Q: The target is an Activator of Hsp90 ATPase homologue 1/2-like C-terminal domain-containing protein from Gammaproteobacteria: MENIHHHIVIESTPEKLFQAITSSEGLSSWWTKAEATQEIGENLSFFFGPQCDHKMEMELISLEANRKVVWQCVEGPWAEMGHFSFVIKEADRGAALSFTHEGWPEMGAFFGHCNCKWGLFLGLSLKSYLETGKGVPHPNEQNI

The starting design is a 64-residue minibinder: MTEALRREWDELLRALERLDPDDPEVARAMKRLREVLNLGEWSEFAQEAVLRMVARKIARVRAR

Computed backbone of the complex, before any changes:
Amino acid sequence: MENIHHHIVIESTPEKLFQAITSSEGLSSWWTKAEATQEIGENLSFFFGPQCDHKMEMELISLEANRKVVWQCVEGPWAEMGHFSFVIKEADRGAALSFTHEGWPEMGAFFGHCNCKWGLFLGLSLKSYLETGKGVPHPNEQNI
Amino acid sequence: MTEALRREWDELLRALERLDPDDPEVARAMKRLREVLNLGEWSEFAQEAVLRMVARKIARVRAR
């Protein structure tokens, strides 16, 4: 089994980074339209497509304030794969985020494409959202 | 969906139709197979990956 991993440093606080990955407003500002939950075992909903008609669901597995968020895809193309993990640490000029998506059966074209898309959304969209107030969420992301 | 992926999709559907529809693994595999038709904007890469997962489920069910 293979993992996707990204590590970025953002000139913002751990608290703001945590809110960006756990709230509906945050997630909708850098990734895609989202309905978030703060309750372990409940599902976050994410909506894709030009009319928000393709729904994906993630179960909230773990939530540690300002430090860690873990999801499991329960509906969508990543269903039956492993956990998504967002780990936050303080850094000299902001916060560091370590992202992992576990449980990939192989490093094929789907793996490589998703690896690129996560780099785009985390390294450009999320970072810009937290540093300037403006991200580039779906459907306006760079086409790759 | 490419012609090759459509042929694979059709083969997996026929294989699932020969298995017990009340088996939870068969039901999940059928659900996943139908979902591939809704992945149009996601990519052919996602379509192919989901078809591989369905094929693995079928193999596991047959091995029991």
């Amino acid at each position: 089994m293979e993992n996707i991993h990204h590590h970025i440093v953002i000139e913002s606080t751990p608290e703001k980074l945590f809110q960006a990955i756990t709230s509906s407003e945050g997630l909708s500002s850098w990734w895609t339209k989202a309905e978030a939950t703060q309750e372990i075992g409940e599902n976050l909903s994410f909506f894709f497509g030009p009319q928000c008609d393709h729904k994906m669901e993630m179960e909230l597995i773990s939530l540690e304030a300002n430090r860690k968020v873990v999801w499991q895809c329960v509906e969508g193309p990543w269903a039956e794969m492993g956990h998504f993990s967002f780990v936050i640490k303080e850094a000299d000029r902001g916060a560091a985020l370590s992202f992992t998506h576990e449980g990939w059966p192989e490093m094929g074209a789907f793996f490589g494409h998703c690896n690129c898309k996560w780099g785009l959304f985390l390294g450009l969209s999320l970072k810009s959202y937290l540093e300037t107030g403006k991200g580039v969420p779906h459907p306006n992301e760079q086409n790759i | 969906m490419t012609e090759a992926l459509r042929r694979e999709w059709d083969e997996l559907l026929r294989a699932l139709e020969r298995l017990d529809p009340d088996d939870p693994e068969v039901a999940r595999a059928m659900k996943r197979l139908r979902e591939v038709l809704n992945l149009g904007e996601w990519s052919e890469f996602a379509q192919e990956a989901v078809l591989r997962m369905v094929a693995r489920k079928i193999a596991r069910v047959r091995a029991r």

How does it sit?

A: This helical binder has no reliable placement on the target. All structures and outcomes here are computed, not measured. Each variant is compared with the template, the best design so far.

Q: Does Arg32→Glu/Arg56→Gln improve binding?

A: No, a predicted regression. Helices 2 and 3 each lose a positive charge, but neither design docks convincingly, so contacts offer no explanation.

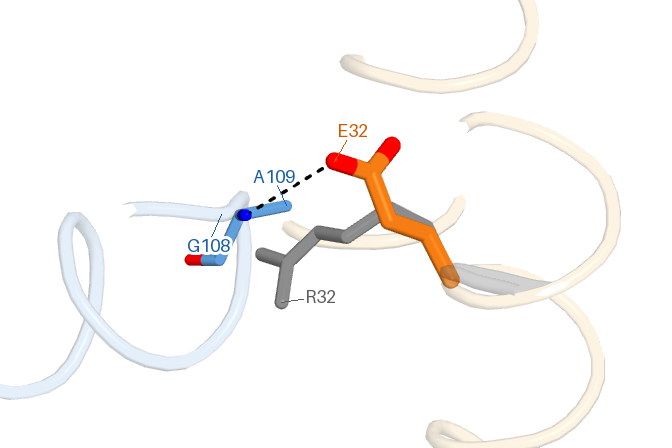
Arg32→Glu near target Gly108 and Ala109, with the old binder overlaid on the new pose (old side chain gray, new orange, target residues blue). Throughout, dashed lines are the polar contacts of just the one model drawn; the discussion ignores those that don't recur across predictions.

Q: Which binds more strongly, Phe45→Asp or the template?

A: The template, as modelled. An aromatic ring on helix 3 becomes an acid, and the placement remains uncertain.

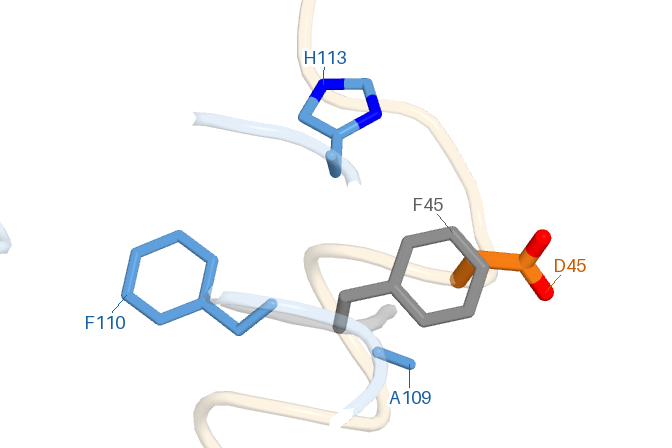
Phe45→Asp with target Ala109, Phe110 and His113.

Q: Is binding enhanced by Phe45→Leu?

A: Yes, it is predicted to be. The binder now docks clearly, with Leu45 against Ala109, Phe110 and His113 on a target helix. Leucine may fit this largely nonpolar patch better than a bulky ring or a charge. This becomes the template.

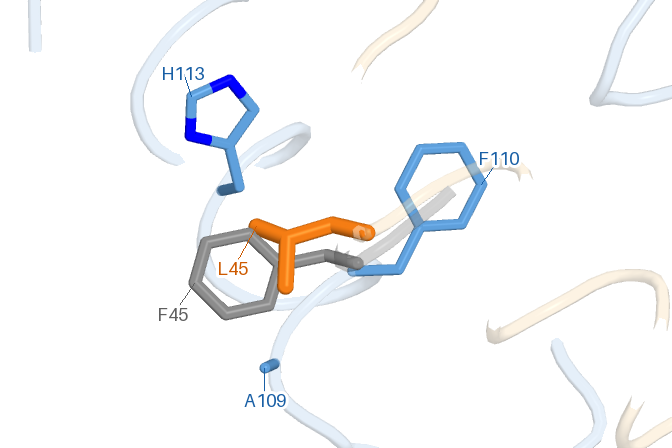
Phe45→Leu with target Ala109, Phe110 and His113.

Q: Is Ala46→Tyr/Lys57→Leu an improvement?

A: No, predicted binding is neither better nor worse. Ala46 touches target Phe110; tyrosine also reaches Pro77 and Trp78 and hydrogen-bonds to His113. Leu57 meets target Glu80 without lysine's salt bridge, and helix 2's contacts rearrange. Gains and losses may cancel, and the template stays.

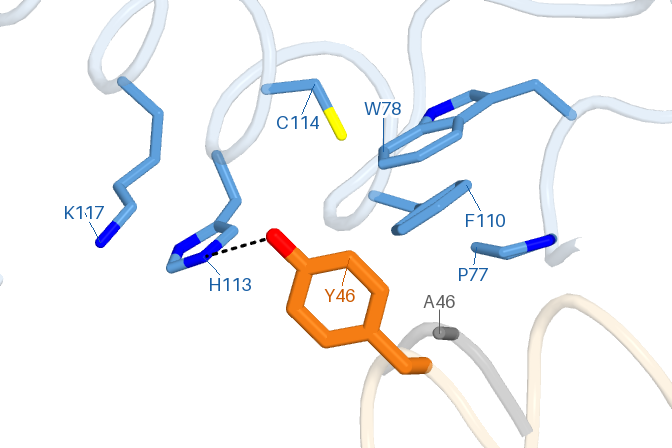
Ala46→Tyr with target Pro77, Trp78, Phe110 and His113.

Q: How does Arg56→Lys/Lys57→Ala rank against the template?

A: The template is predicted to bind more strongly. Its Arg56 and Lys57 form salt bridges with target Glu106 and Glu80, respectively, while the variant lacks a dependable placement. Disturbing either pair could be responsible.

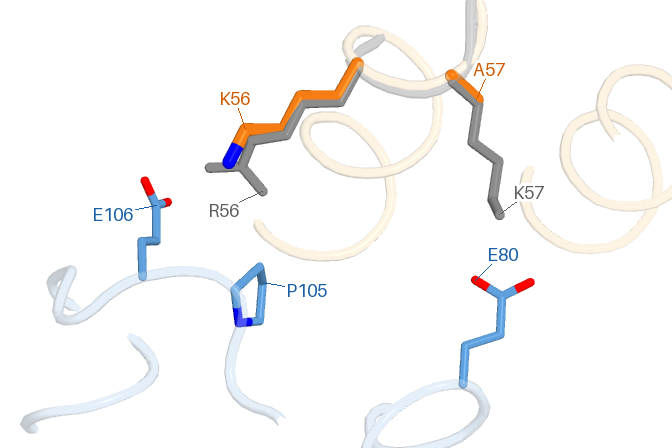
Arg56→Lys/Lys57→Ala overlaid on the earlier pose, with target Glu80, Pro105 and Glu106.

Q: Does Trp42→Glu enhance binding?

A: No, computed binding is diminished. This loop tryptophan rests against target Phe48, His54, Met56 and Pro77. With glutamate the docking becomes uncertain, suggesting that this template relies on the ring's broad surface.

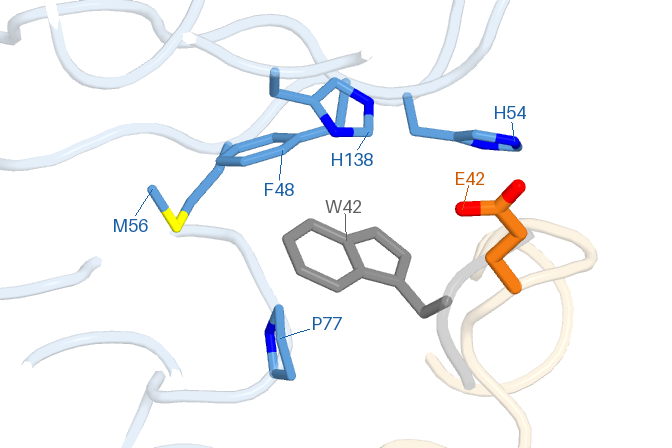
Trp42→Glu overlaid on the earlier pose, with target Phe48, His54, Met56 and Pro77.

Q: Does Asn38→Arg/Ala49→Phe improve binding?

A: Yes, a predicted improvement. On helix 3, Ala49 touches only target Phe110, whereas phenylalanine also reaches Met81, Trp104 and Pro105. Binder position 38 has no consistent partner before or after. Filling a hydrophobic patch is a plausible explanation, though neither edit is isolated. Both carry forward.

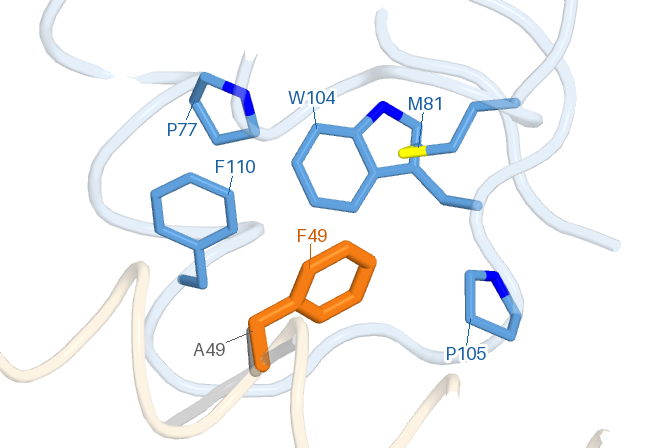
Ala49→Phe with target Met81, Trp104, Pro105 and Phe110.

Q: Which is stronger, Arg32→Asn/Arg56→Gln or the template?

A: The template, by prediction. Arg32 hydrogen-bonds to the backbone of target Gly76 and Pro77; the shorter asparagine bonds to Glu80 instead. Gln56 only grazes target Glu106, losing the salt bridge. Either change could matter.

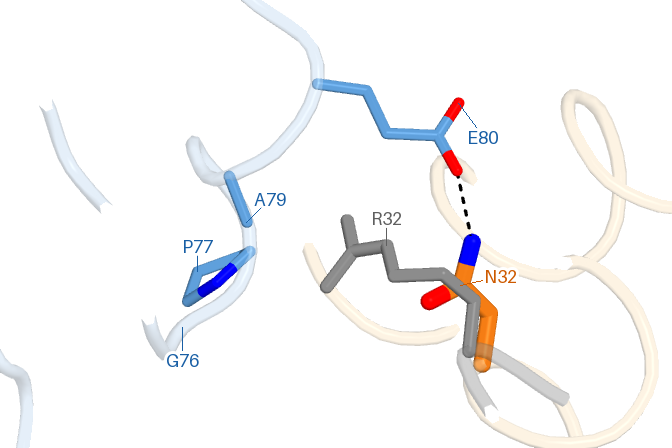
Arg32→Asn with target Gly76, Pro77, Ala79 and Glu80.

Q: Is binding enhanced by Arg32→Lys/Phe49→Gln?

A: No, predicted binding is greatly diminished, and the variant cannot be placed reliably. Lysine may not reproduce Arg32's hydrogen bonds to the target backbone, and polar glutamine probably suits Phe49's hydrophobic patch poorly. Their effects cannot be separated.

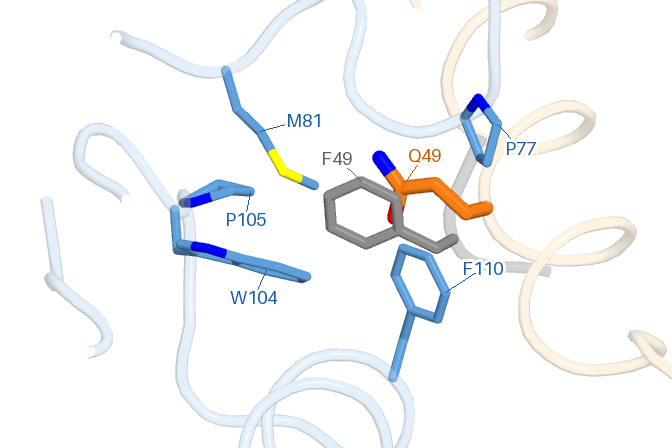
Phe49→Gln with target Met81, Trp104, Pro105 and Phe110.

Q: Is Arg32→Glu/Leu45→Ile an improvement?

A: No, a computed regression. Glu32 gives up the backbone hydrogen bonds and brings negative charge near target Glu80. Ile45 keeps target Phe110 but trades His113 for Ala109, while binder Phe49 loses target Trp104. Repulsion and altered packing may both contribute.

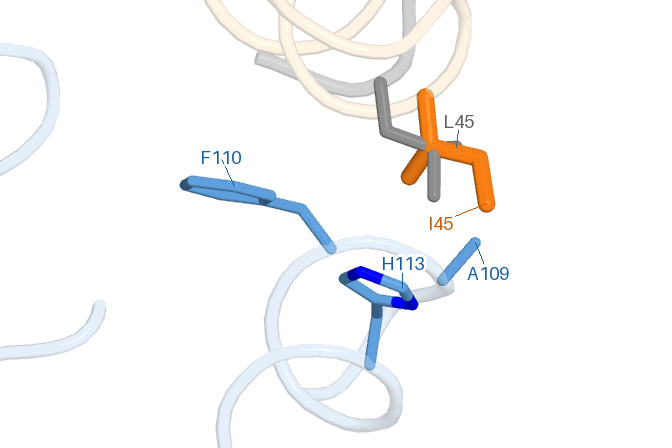
Leu45→Ile with target Ala109, Phe110 and His113.

Q: How does Glu41→Lys rank against the template?

A: The template is predicted to be far stronger. Its loop residue Glu41 lies against target His54 and hydrogen-bonds to it through both backbone and side chain. Although nearby target Asp53 might seem to invite lysine, the variant has no clear placement, suggesting that the histidine contacts outweigh the repulsion.

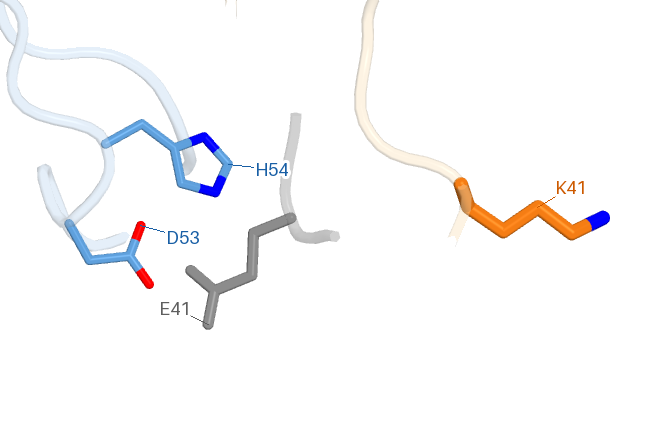
Glu41→Lys overlaid on the earlier pose, with target Asp53 and His54.

Q: Does Trp42→Glu enhance binding on the current template?

A: Yes, modelled binding is enhanced, and the edit is kept. Here tryptophan contacts only target His54 and Pro77, and glutamate just brushes His54. Binder Arg32 gains a salt bridge to target Glu80, though binder Glu25 and Glu35 approach target acids. The contacts do not fully explain the reversal; perhaps having Phe49 makes tryptophan dispensable.

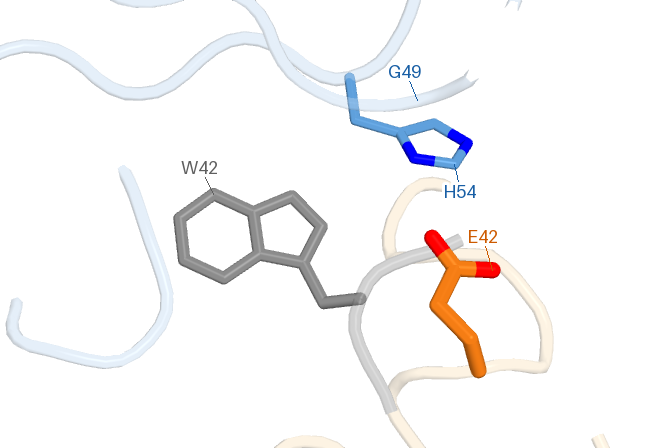
Trp42→Glu near target Gly49 and His54, with the old binder overlaid on the new pose.

Q: Does Lys57→Glu improve binding?

A: No, a predicted regression. The salt bridge to target Glu80 disappears and glutamate finds no lasting partner, probably because an acid is unwelcome beside another acid.

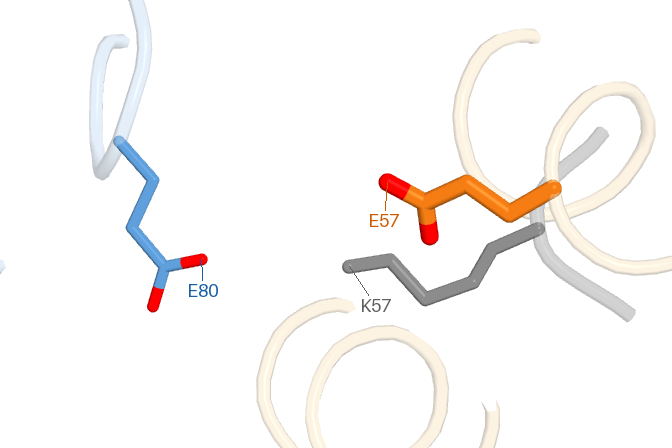
Lys57→Glu with target Glu80.

Q: Which binds more strongly, Arg38→Phe or the template?

A: Neither; they look equivalent in prediction. This helix 2 position trades a salt bridge with target Glu75 for a hydrogen bond from its backbone to target His54. The bridge seems dispensable, but the template keeps Arg38.

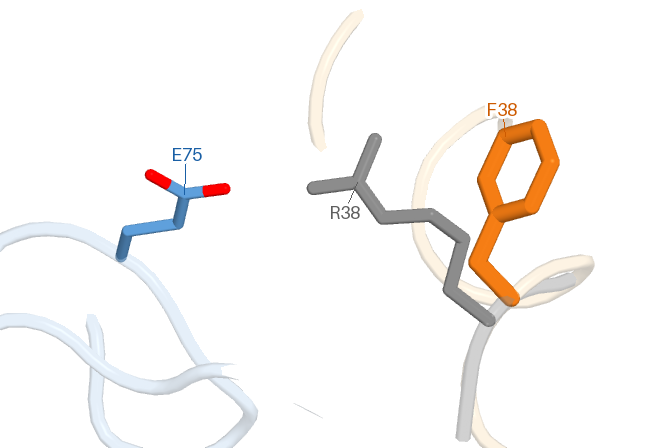
Arg38→Phe with target Glu75.

Q: Is binding enhanced by Ala46→Ser?

A: No, expected binding drops sharply. Ala46 nestles against target Pro77 and Phe110, and with serine the docking becomes unreliable. Burying a hydroxyl against those nonpolar rings is probably costly.

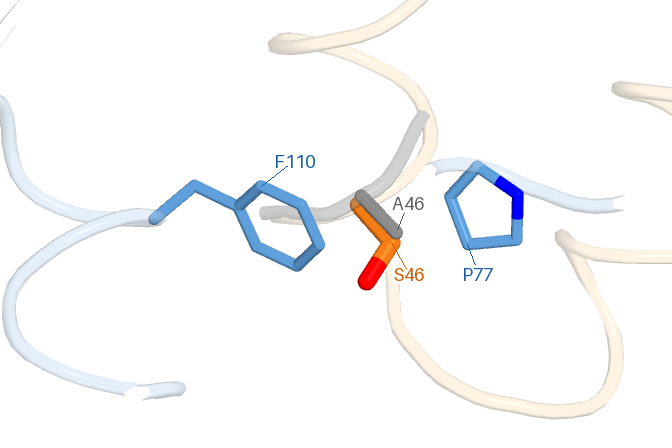
Ala46→Ser overlaid on the earlier pose, with target Pro77 and Phe110.

Q: Is Glu35→Met an improvement?

A: Yes, a predicted improvement, and it is kept. On helix 2, Glu35 sits near target Glu75, whereas neutral methionine lies against target Gly76. Relieved repulsion and new packing probably help, even though binder Arg28 and Arg32 lose their salt bridges to target Glu80.

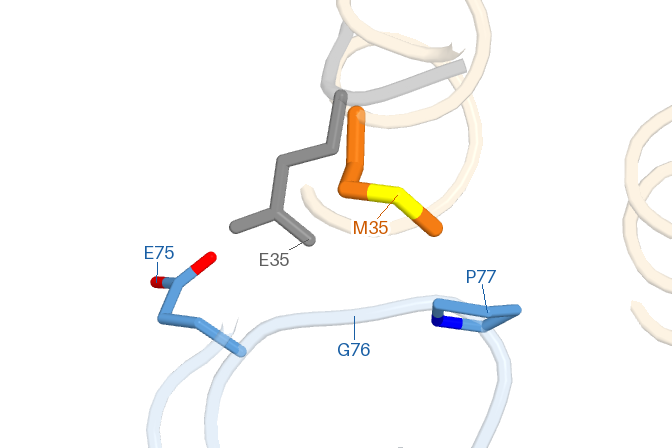
Glu35→Met with target Glu75, Gly76 and Pro77.

Q: Which design is best overall?

A: The one carrying Glu35→Met/Asn38→Arg/Trp42→Glu/Phe45→Leu/Ala49→Phe: MTEALRREWDELLRALERLDPDDPEVARAMKRLRMVLRLGEESELAQEFVLRMVARKIARVRAR

It is predicted to bind far better than the start, with a confidently modelled interface.

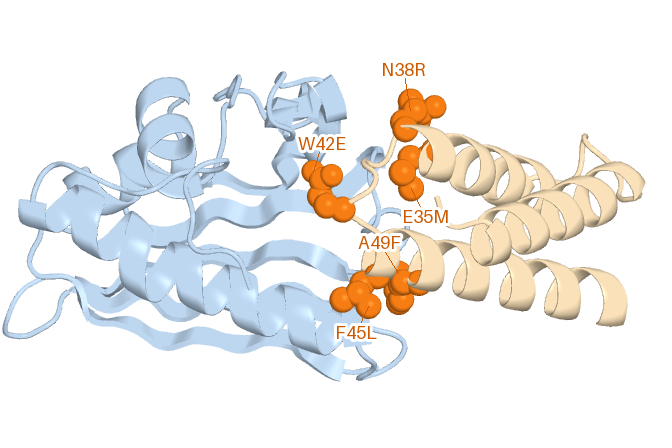
The final complex, with the target pale blue, the binder pale orange and side chains that differ from the start as orange spheres.

Q: What does this target want from a binder?

A: The predictions favor a nonpolar face on helix 3. Leu45 meets target Ala109, Phe110 and His113; Ala46 meets target Pro77 and Phe110; and aromatic Phe49 covers target Met81, Trp104, Pro105 and Phe110. Binder Val50 and Met53 extend that face across the two prolines.

Around it, they favor positive side chains facing the target's acids: binder Lys31 and Arg38 at Glu75, Arg52 and Arg56 at Glu106, and Lys57 at Glu80, though not every bridge appears essential. They also favor binder Arg32 hydrogen-bonding to the target's loop backbone, uncharged Met35 beside it, and keeping Glu41.

They argue against acids at binder positions 35, 45 and 57, serine at 46 and lysine at 41. Replacing Arg32, Phe49 or Arg56 looks unfavorable too, though only from paired edits. Position 42 depends on context, with glutamate favored over tryptophan only once Arg38 and Phe49 are present.